# Shaping a minibinder against a CAP domain-containing protein

The target, a CAP domain-containing protein from Phyllobacteriaceae (possibly a single domain of it): MIARRALVLGGGATLLAGCTSLDALFGSLDLPADVVTRKALGQINDLRRSQGLDPVRPDRAAERAALDAARTMARRGRMEHGDFLTRVRRNGVDGGAAENIARGQPDVETVMTVWIRSSGHRRNMLGDFSGLGVAVARNPDTDNRPYWAMVLTT

The starting minibinder, 93 residues long: ESEEEYDEEYKKEYLEFLKKYDDIMEEIEKLMEEEGPEAFFKQLQALLKEKKIPLRSALMFMDMVQSEYANDEEFEELYEEYYEELEEEAEEE

Structure prediction before any mutation:
Amino acid sequence: MIARRALVLGGGATLLAGCTSLDALFGSLDLPADVVTRKALGQINDLRRSQGLDPVRPDRAAERAALDAARTMARRGRMEHGDFLTRVRRNGVDGGAAENIARGQPDVETVMTVWIRSSGHRRNMLGDFSGLGVAVARNPDTDNRPYWAMVLTT
Amino acid sequence: ESEEEYDEEYKKEYLEFLKKYDDIMEEIEKLMEEEGPEAFFKQLQALLKEKKIPLRSALMFMDMVQSEYANDEEFEELYEEYYEELEEEAEEE
Repeated sequence: MIARRALVLGGGATLLAGCTSLDALFGSLDLPADVVTRKALGQINDLRRSQGLDPVRPDRAAERAALDAARTMARRGRMEHGDFLTRVRRNGVDGGAAENIARGQPDVETVMTVWIRSSGHRRNMLGDFSGLGVAVARNPDTDNRPYWAMVLTT
Repeated sequence: ESEEEYDEEYKKEYLEFLKKYDDIMEEIEKLMEEEGPEAFFKQLQALLKEKKIPLRSALMFMDMVQSEYANDEEFEELYEEYYEELEEEAEEE
């Protein structure tokens, strides 16, 4: 009847109990991060529909690639695409892909608004893609600012 | 969730910042396209000083600008240099 302590672990917190000891020994192995693709679907698919395009859907490989990008930026404390092609391939993206990145926006609705207002980022969102991944990561040991990544896949 | 705990006051500040500087962002995009990143940062730095933009608002502005041009390698190198200068000036105040 004490299972409630185990469920305190359920939200990301469970990994924190075990991984906290290892993080102290080896540094931070995984930074706080979330896949937030489903929160982004409304805004991107409203945009795509307004242009006569088919909607995008969550794609596991795109989500892994976005999470990888967000964590890499948060770890380094800087904005960068890096070796984009290598990163998306190692995360299982086999076809074409595009990426938007950002830093500092406080939530999904705000970062999506900023990307939609930017002509280069909006062009990616209107590309011939069907898959979407969006993620955010932070690093409390540097600046604790949110680093966002969106990966679009064919 | 930590996103929710973090976000209400900060989100309000960020949205107010976006409204206040929206027209400047359009001018900045045009300046970057027409004159390139070195001229852009010099004019931006002068504008931030002239308008006496507070550090918190100025840093949000710089981050928003970086998110729009992060794929330009020359822009990114100049951005880091100017960001450091802005932080140093703010510490002197």

The site on the target comprised a loop at G77–G82, a strand at I101–R103, a loop at G104–D107, and a largely helical stretch from E109 to H121, with R145 contributed by another loop. Binder helix 1 ran from target P106 to R117, helix 3 met the strand, and helix 4 reached target R145.

All structures and effects here came from computation, not measurement. Mutations were always in the binder, and each mutant was compared with its parent, the best design up to that point.

## Helix 3 and its neighbors

The first mutant combined Q to S at position 66 with N to D at position 71. In helix 3, Q66 had rested on target M79 and hydrogen-bonded to R103, while N71, in the following loop, had grazed target H81. The pair was predicted to stabilize the complex greatly and was carried forward. S66 kept the hydrogen bond, and D71 bonded to the backbone of target M79, H81 and G82, despite the nearby negative charge of target E80. Binder E73 and E76 gained salt bridges to target R78 and R103, respectively. Anchoring this target loop probably helped, although neither mutation was tested alone.

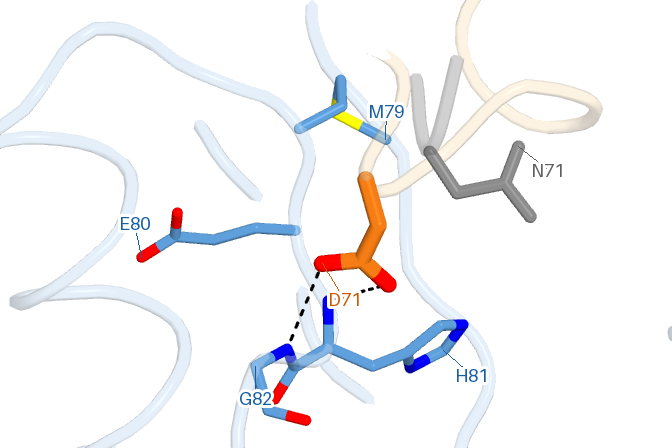
N to D at position 71 beside target M79–G82, with the old binder laid onto the new pose (old side chain gray, new orange, target residues blue). Dashes in these pictures mark polar contacts in a single prediction; a bond that most other predictions lack is treated as absent in the text.

In helix 1, D to N at position 7 accompanied Y to L at position 14. D7 had no stable contact, whereas Y14 had hydrogen-bonded to target Q105 and lain against P106 and T110. Predicted binding was essentially unchanged, and the parent stayed. L14 made only faint contact, but N7 reached target P106 and binder Y10 settled against target Q105 and T110, perhaps compensating for the missing ring.

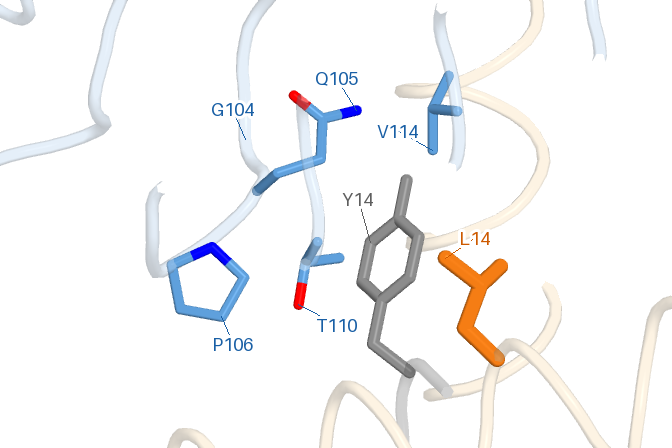
Y to L at position 14, with target Q105, P106, T110 and V114.

Next came L to F at position 15, L to I at position 18 and A to L at position 70. L15 had brushed the target helix, L18 had rested on target T113 and V114, and the loop residue A70 had touched target I101. This mutant was expected to be a far weaker binder. It could not be placed reliably, so crowding by the larger or differently branched side chains remained a guess.

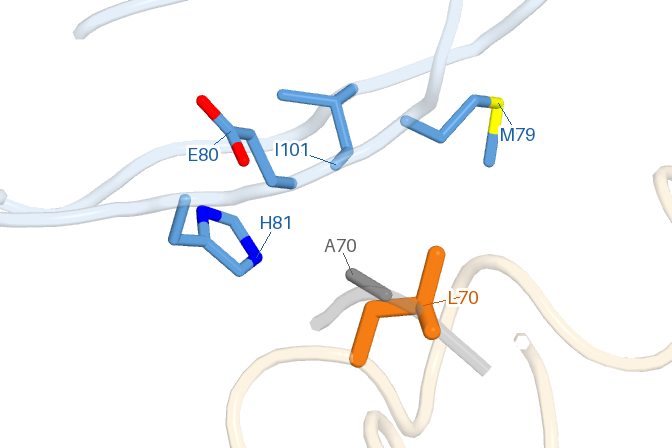
A to L at position 70, with target M79, E80, H81 and I101.

E to F at position 68 was paired with Y to F at position 79. E68 had hydrogen-bonded to target S118, and Y79, in helix 4, had leaned on target R103. The mutant was predicted to bind worse. F68 lay against target S118 and H121 without a hydrogen bond, while F79 still met R103. Nonpolar contact may have been a poor substitute for the polar groups removed.

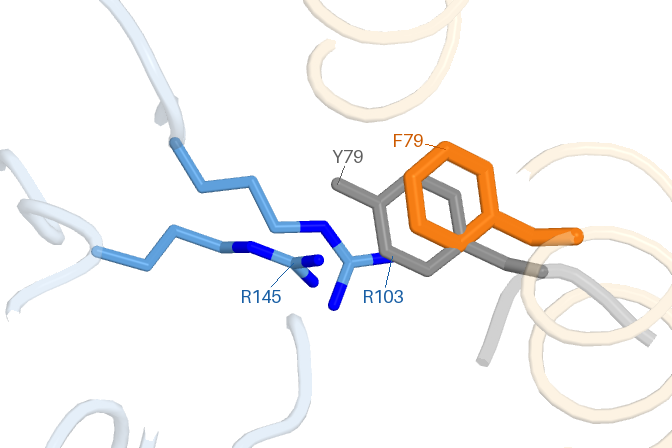
Y to F at position 79, with target R103 and R145.

## Around target R103 and R145

Helix 3 received D to E at position 63 and S to L at position 66. D63 had contacted target R103 and G104, and S66 had hydrogen-bonded to R103. Together they were predicted to weaken binding sharply. E63 formed salt bridges with target R103 and R145, and L66 touched M79, but the serine's bond disappeared, as did the backbone bond between binder D71 and target M79. The new charge pairs apparently could not make up for a loosened loop.

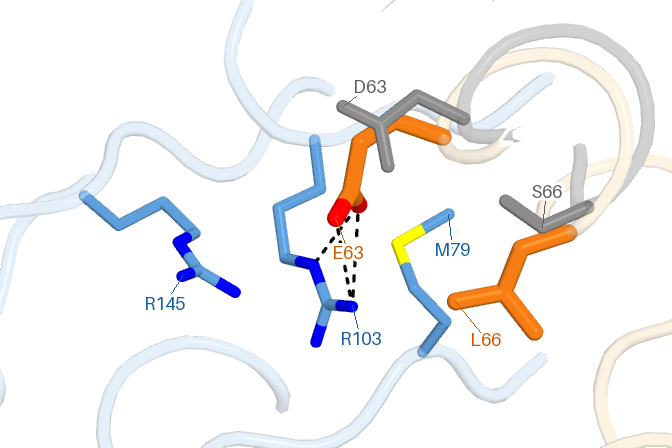
D to E at position 63 and S to L at position 66 near target M79, R103 and R145, with the old binder laid onto the new pose.

In helix 4, Y to R at position 79 came with E to M at position 80. Y79 had lain against target R103, and binder E80 had formed a salt bridge with target R145. A much less stable complex was predicted. R79 put a positive charge beside target R103, and M80 made no lasting contact. Both changes plausibly suited this arginine-rich patch poorly.

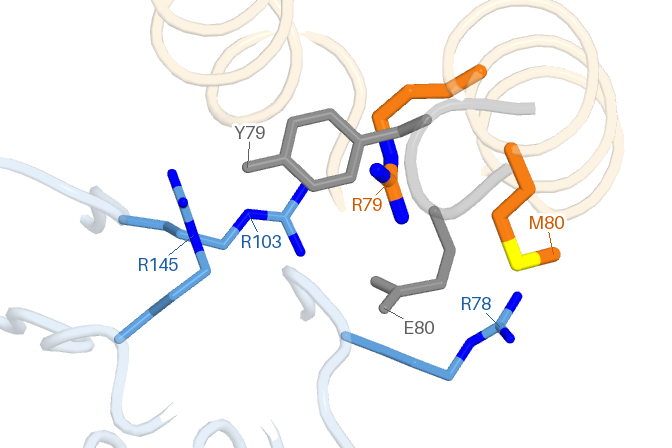
Y to R at position 79 and E to M at position 80, with target R78, R103 and R145.

The same helix then took E to S at position 76 and Y to Q at position 83. E76 had touched target R78, bonded to the M79 backbone and paired with R103, while Y83 had rested on target R145. The mutant was predicted to bind far worse. Both replacements only skimmed the target, and binder S66 lost its hydrogen bond. Serine probably lacked the reach and charge to link the target's loop and strand, though losing the tyrosine may also have mattered.

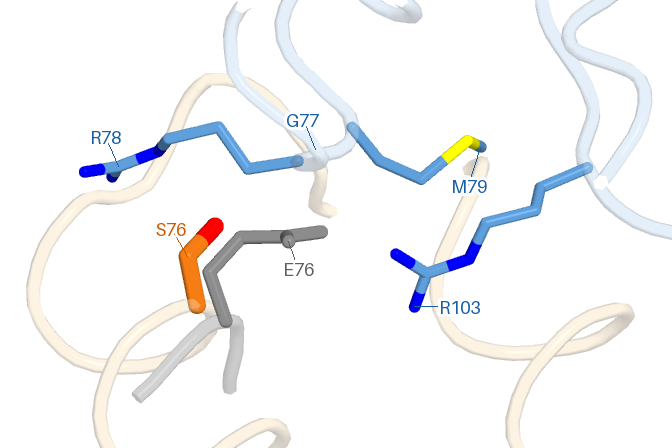
E to S at position 76, with target G77, R78, M79 and R103.

## Helix 1 and the center of the site

Another mutant carried E to Y at position 3, Y to V at position 10 and S to D at position 66. E3 had no regular partner, Y10 had covered target P106, and S66 had bonded to target R103. The combination was predicted to destabilize the complex severely. No dependable arrangement emerged, so contacts could not identify the cause.

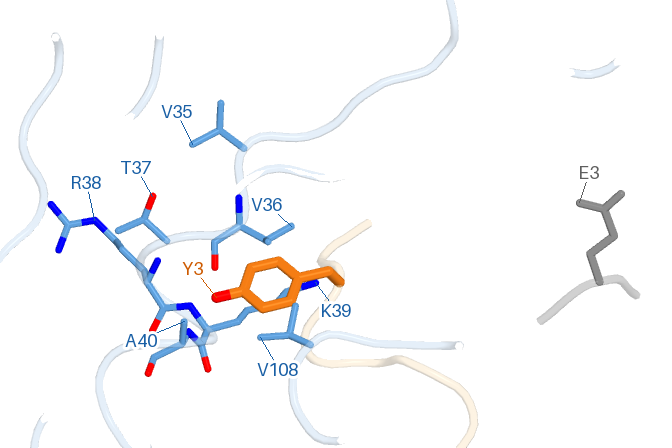
E to Y at position 3, with the mutant laid onto the parent's pose and target V35–A40 and V108 drawn.

S to T at position 2, D to N at position 7 and E to D at position 26 followed. Of the old residues, only E26 in helix 1 had reached the target, grazing R117. This mutant was expected to be a stronger binder and became the parent. None of the new side chains held a steady contact. Binder S67 regained a backbone hydrogen bond with target H121, and binder E73 lost its salt bridge, leaving the gain without a clear explanation.

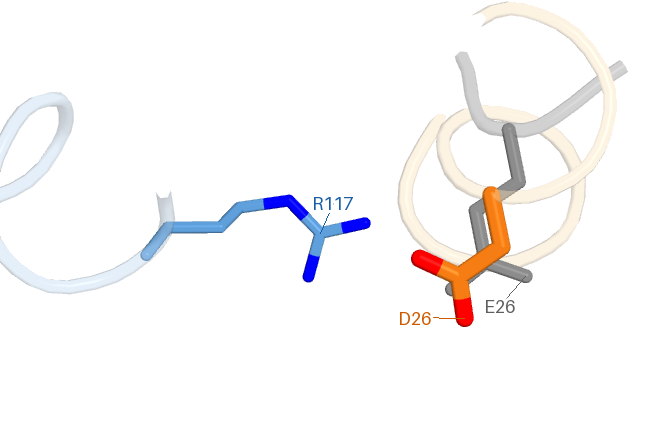
E to D at position 26, with target R117.

S to Y at position 67 was combined with E to S at position 73. S67, in helix 3, had sat against target A102 and bonded with H121, while E73 had lightly touched target R78. Binding was predicted to weaken greatly. Y67 contacted target I101, A102, V114 and H121 and bonded to the V114 backbone, while S73 remained peripheral. The H121 bond was gone and binder Y14 left target P106, suggesting that the bulky ring disturbed the surrounding fit.

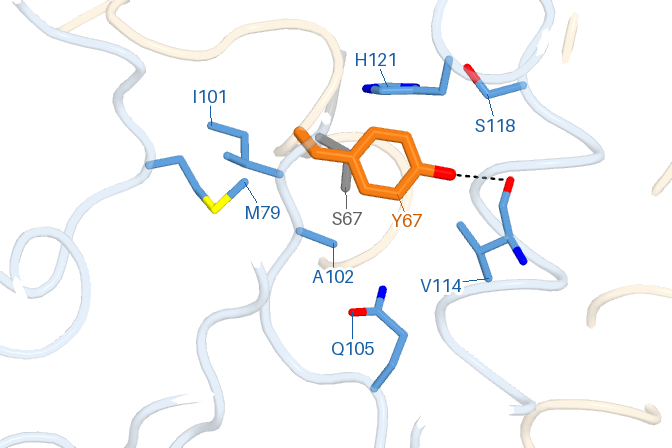
S to Y at position 67, with target I101, A102, V114 and H121.

The next mutations were Y to F at position 14, D to W at position 22 and E to V at position 76. Y14 had bonded to target Q105, and D22 and E76 had formed salt bridges with target R117 and R103, respectively. The result was expected to be a much weaker binder. Its pose shifted, with F14 on target V114, W22 on R117 and V76 scarcely engaged. Removing polar anchors across the site probably let it slide.

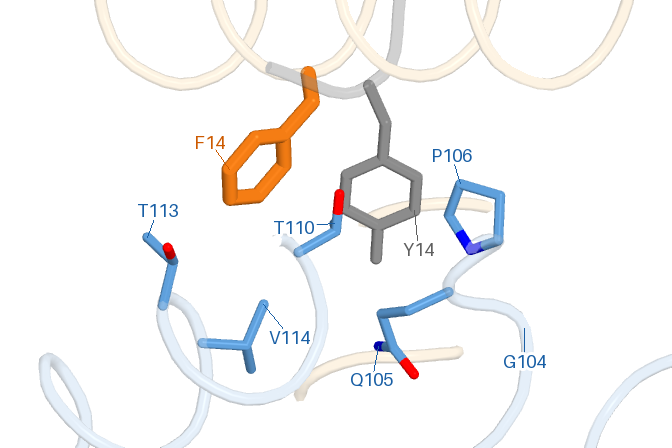
Y to F at position 14, with target Q105, P106, T110 and V114.

L to N at position 18 came with Y to F at position 79. L18 had touched target V114, and in this parent Y79 had both contacted target R103 and hydrogen-bonded to R145. The pair was predicted to destabilize the complex strongly. N18 disengaged, F79 kept only the R103 contact, and the binder moved, breaking the salt bridge from its K11 to target D107. Losing a hydrophobic contact and a hydroxyl may both have contributed.

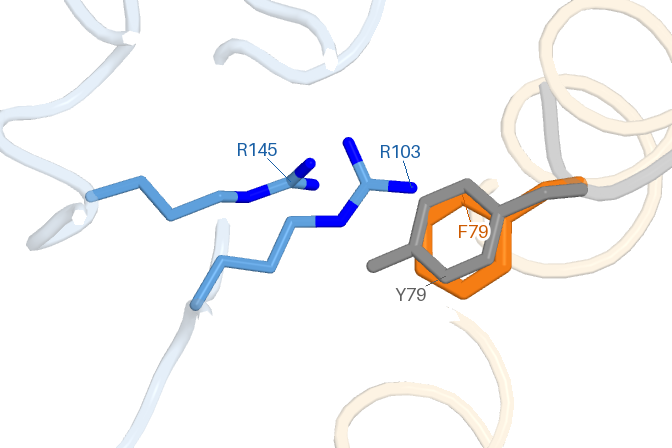
Y to F at position 79 beside target R103 and R145.

## Along the target helix and across to R103

One mutant joined Y to L at position 14, M to L at position 25 and E to L at position 68. Y14 and E68 had bonded to target Q105 and S118, respectively, and M25 had rested on target R117. It was predicted to bind much worse. In a shifted pose, L14 met target V114, L68 met H121 and L25 hardly reached R117. Since leucine at 14 had been tolerated earlier, losing both hydrogen bonds together was a plausible cause.

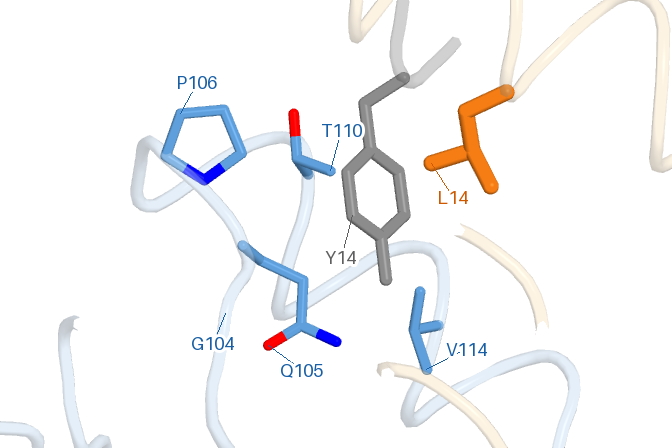
Y to L at position 14 near target G104–P106, T110 and V114.

Y to L at position 14 returned with M to V at position 60 and E to D at position 68. Y14 and E68 had held those same bonds, while M60 in helix 3 had no consistent contact. These mutations were predicted to weaken binding. L14 again met target V114, V60 stayed uninvolved, and D68 only brushed target S118 and H121. Aspartate preserved the charge but seemed too short to preserve the bond.

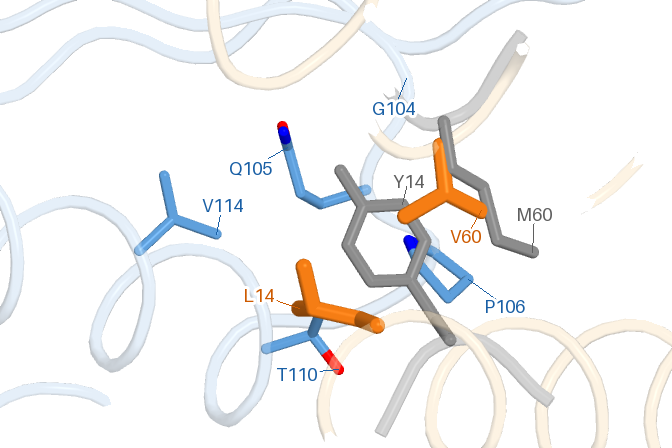
Y to L at position 14 and M to V at position 60, with target Q105, P106, T110 and V114.

M to L at position 25 was then paired with A to E at position 39. M25 had lain against target R117, and A39 in helix 2 had no stable contact. The pair was predicted to strengthen binding and was carried forward. L25 still met target R117 and E39 found no partner, so contacts did not explain the improvement.

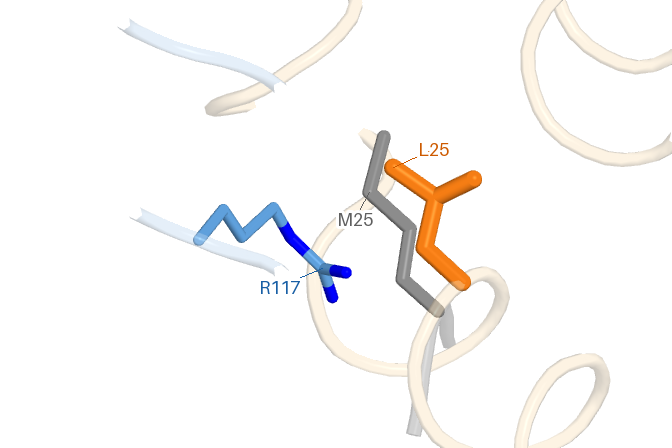
M to L at position 25, with target R117.

L to K at position 15 accompanied S to Y at position 67. L15 had rested on target T113, and S67 had touched target A102 while hydrogen-bonding with R103, Q105 and H121. Far weaker binding was predicted. The binder shifted, K15 grazed target E109 and T110, and Y67 lay on target S118 and H121 without the serine's bonds. Tyrosine again seemed too large here, although it was never tested alone.

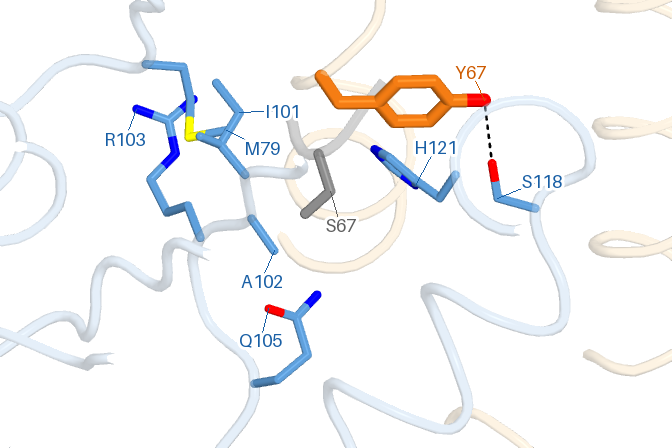
S to Y at position 67, with target A102, R103, Q105, S118 and H121.

D to E at position 22 was combined with Y to Q at position 79. D22 had held target R117 through a salt bridge and a backbone hydrogen bond, and Y79 had engaged target R103 and R145. The mutant was predicted to bind far worse. E22 and Q79 made only glancing contact with target R117 and R103, respectively, suggesting that length and shape mattered as well as polarity.

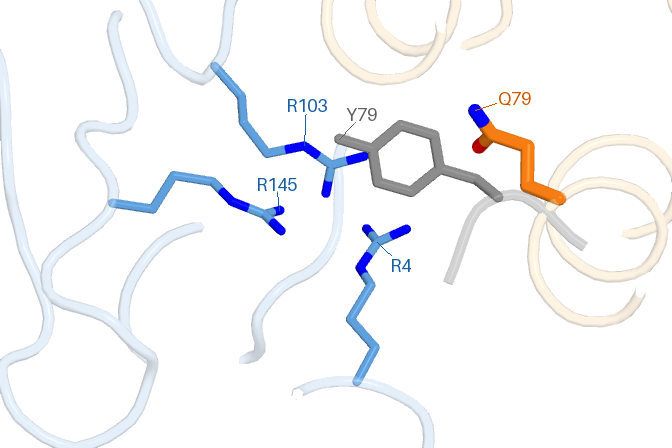
Y to Q at position 79, with target R4, R103 and R145.

## The whole interface

The best design carried T2, N7, L25, D26, E39, S66 and D71, and was predicted to bind far better than the start, with a confidently modelled interface.

Its sequence: ETEEEYNEEYKKEYLEFLKKYDDILDEIEKLMEEEGPEEFFKQLQALLKEKKIPLRSALMFMDMVSSEYADDEEFEELYEEYYEELEEEAEEE

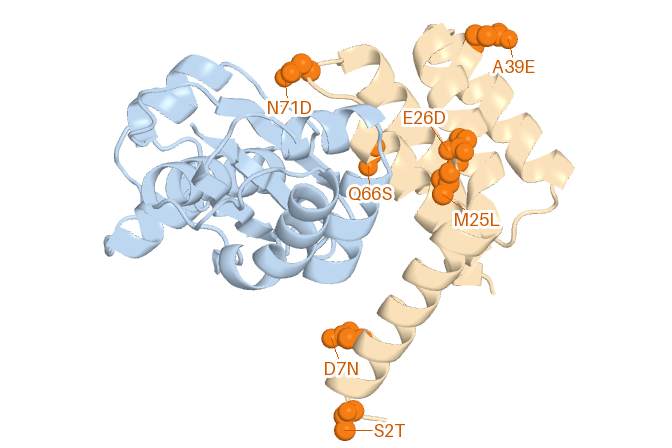
The final complex, with the target pale blue, the binder pale orange and side chains that differ from the start as orange spheres.

Because mutations came in groups, the preference at each position remained an inference. Along binder helix 1, the predictions favored tyrosines at 10 and 14 near target P106, although leucine at 14 was tolerated once. They also favored lysine at 11 beside target D107 and E109, leucines at 15 and 18 against target T113 and V114, and binder D22, L25 and D26 around target R117.

At the center, they favored small polar serines at 66 and 67, glutamate at 68 to reach target S118, alanine at 70, and aspartate at 71 against the backbone of target M79–G82. In helix 4, glutamate at 76 and tyrosines at 79 and 83 suited the target's arginines. The predictions argued against bulk at 66, 67 and 70, positive charge beside target R103, and nonpolar or differently sized replacements for the acids at 22, 68 and 76.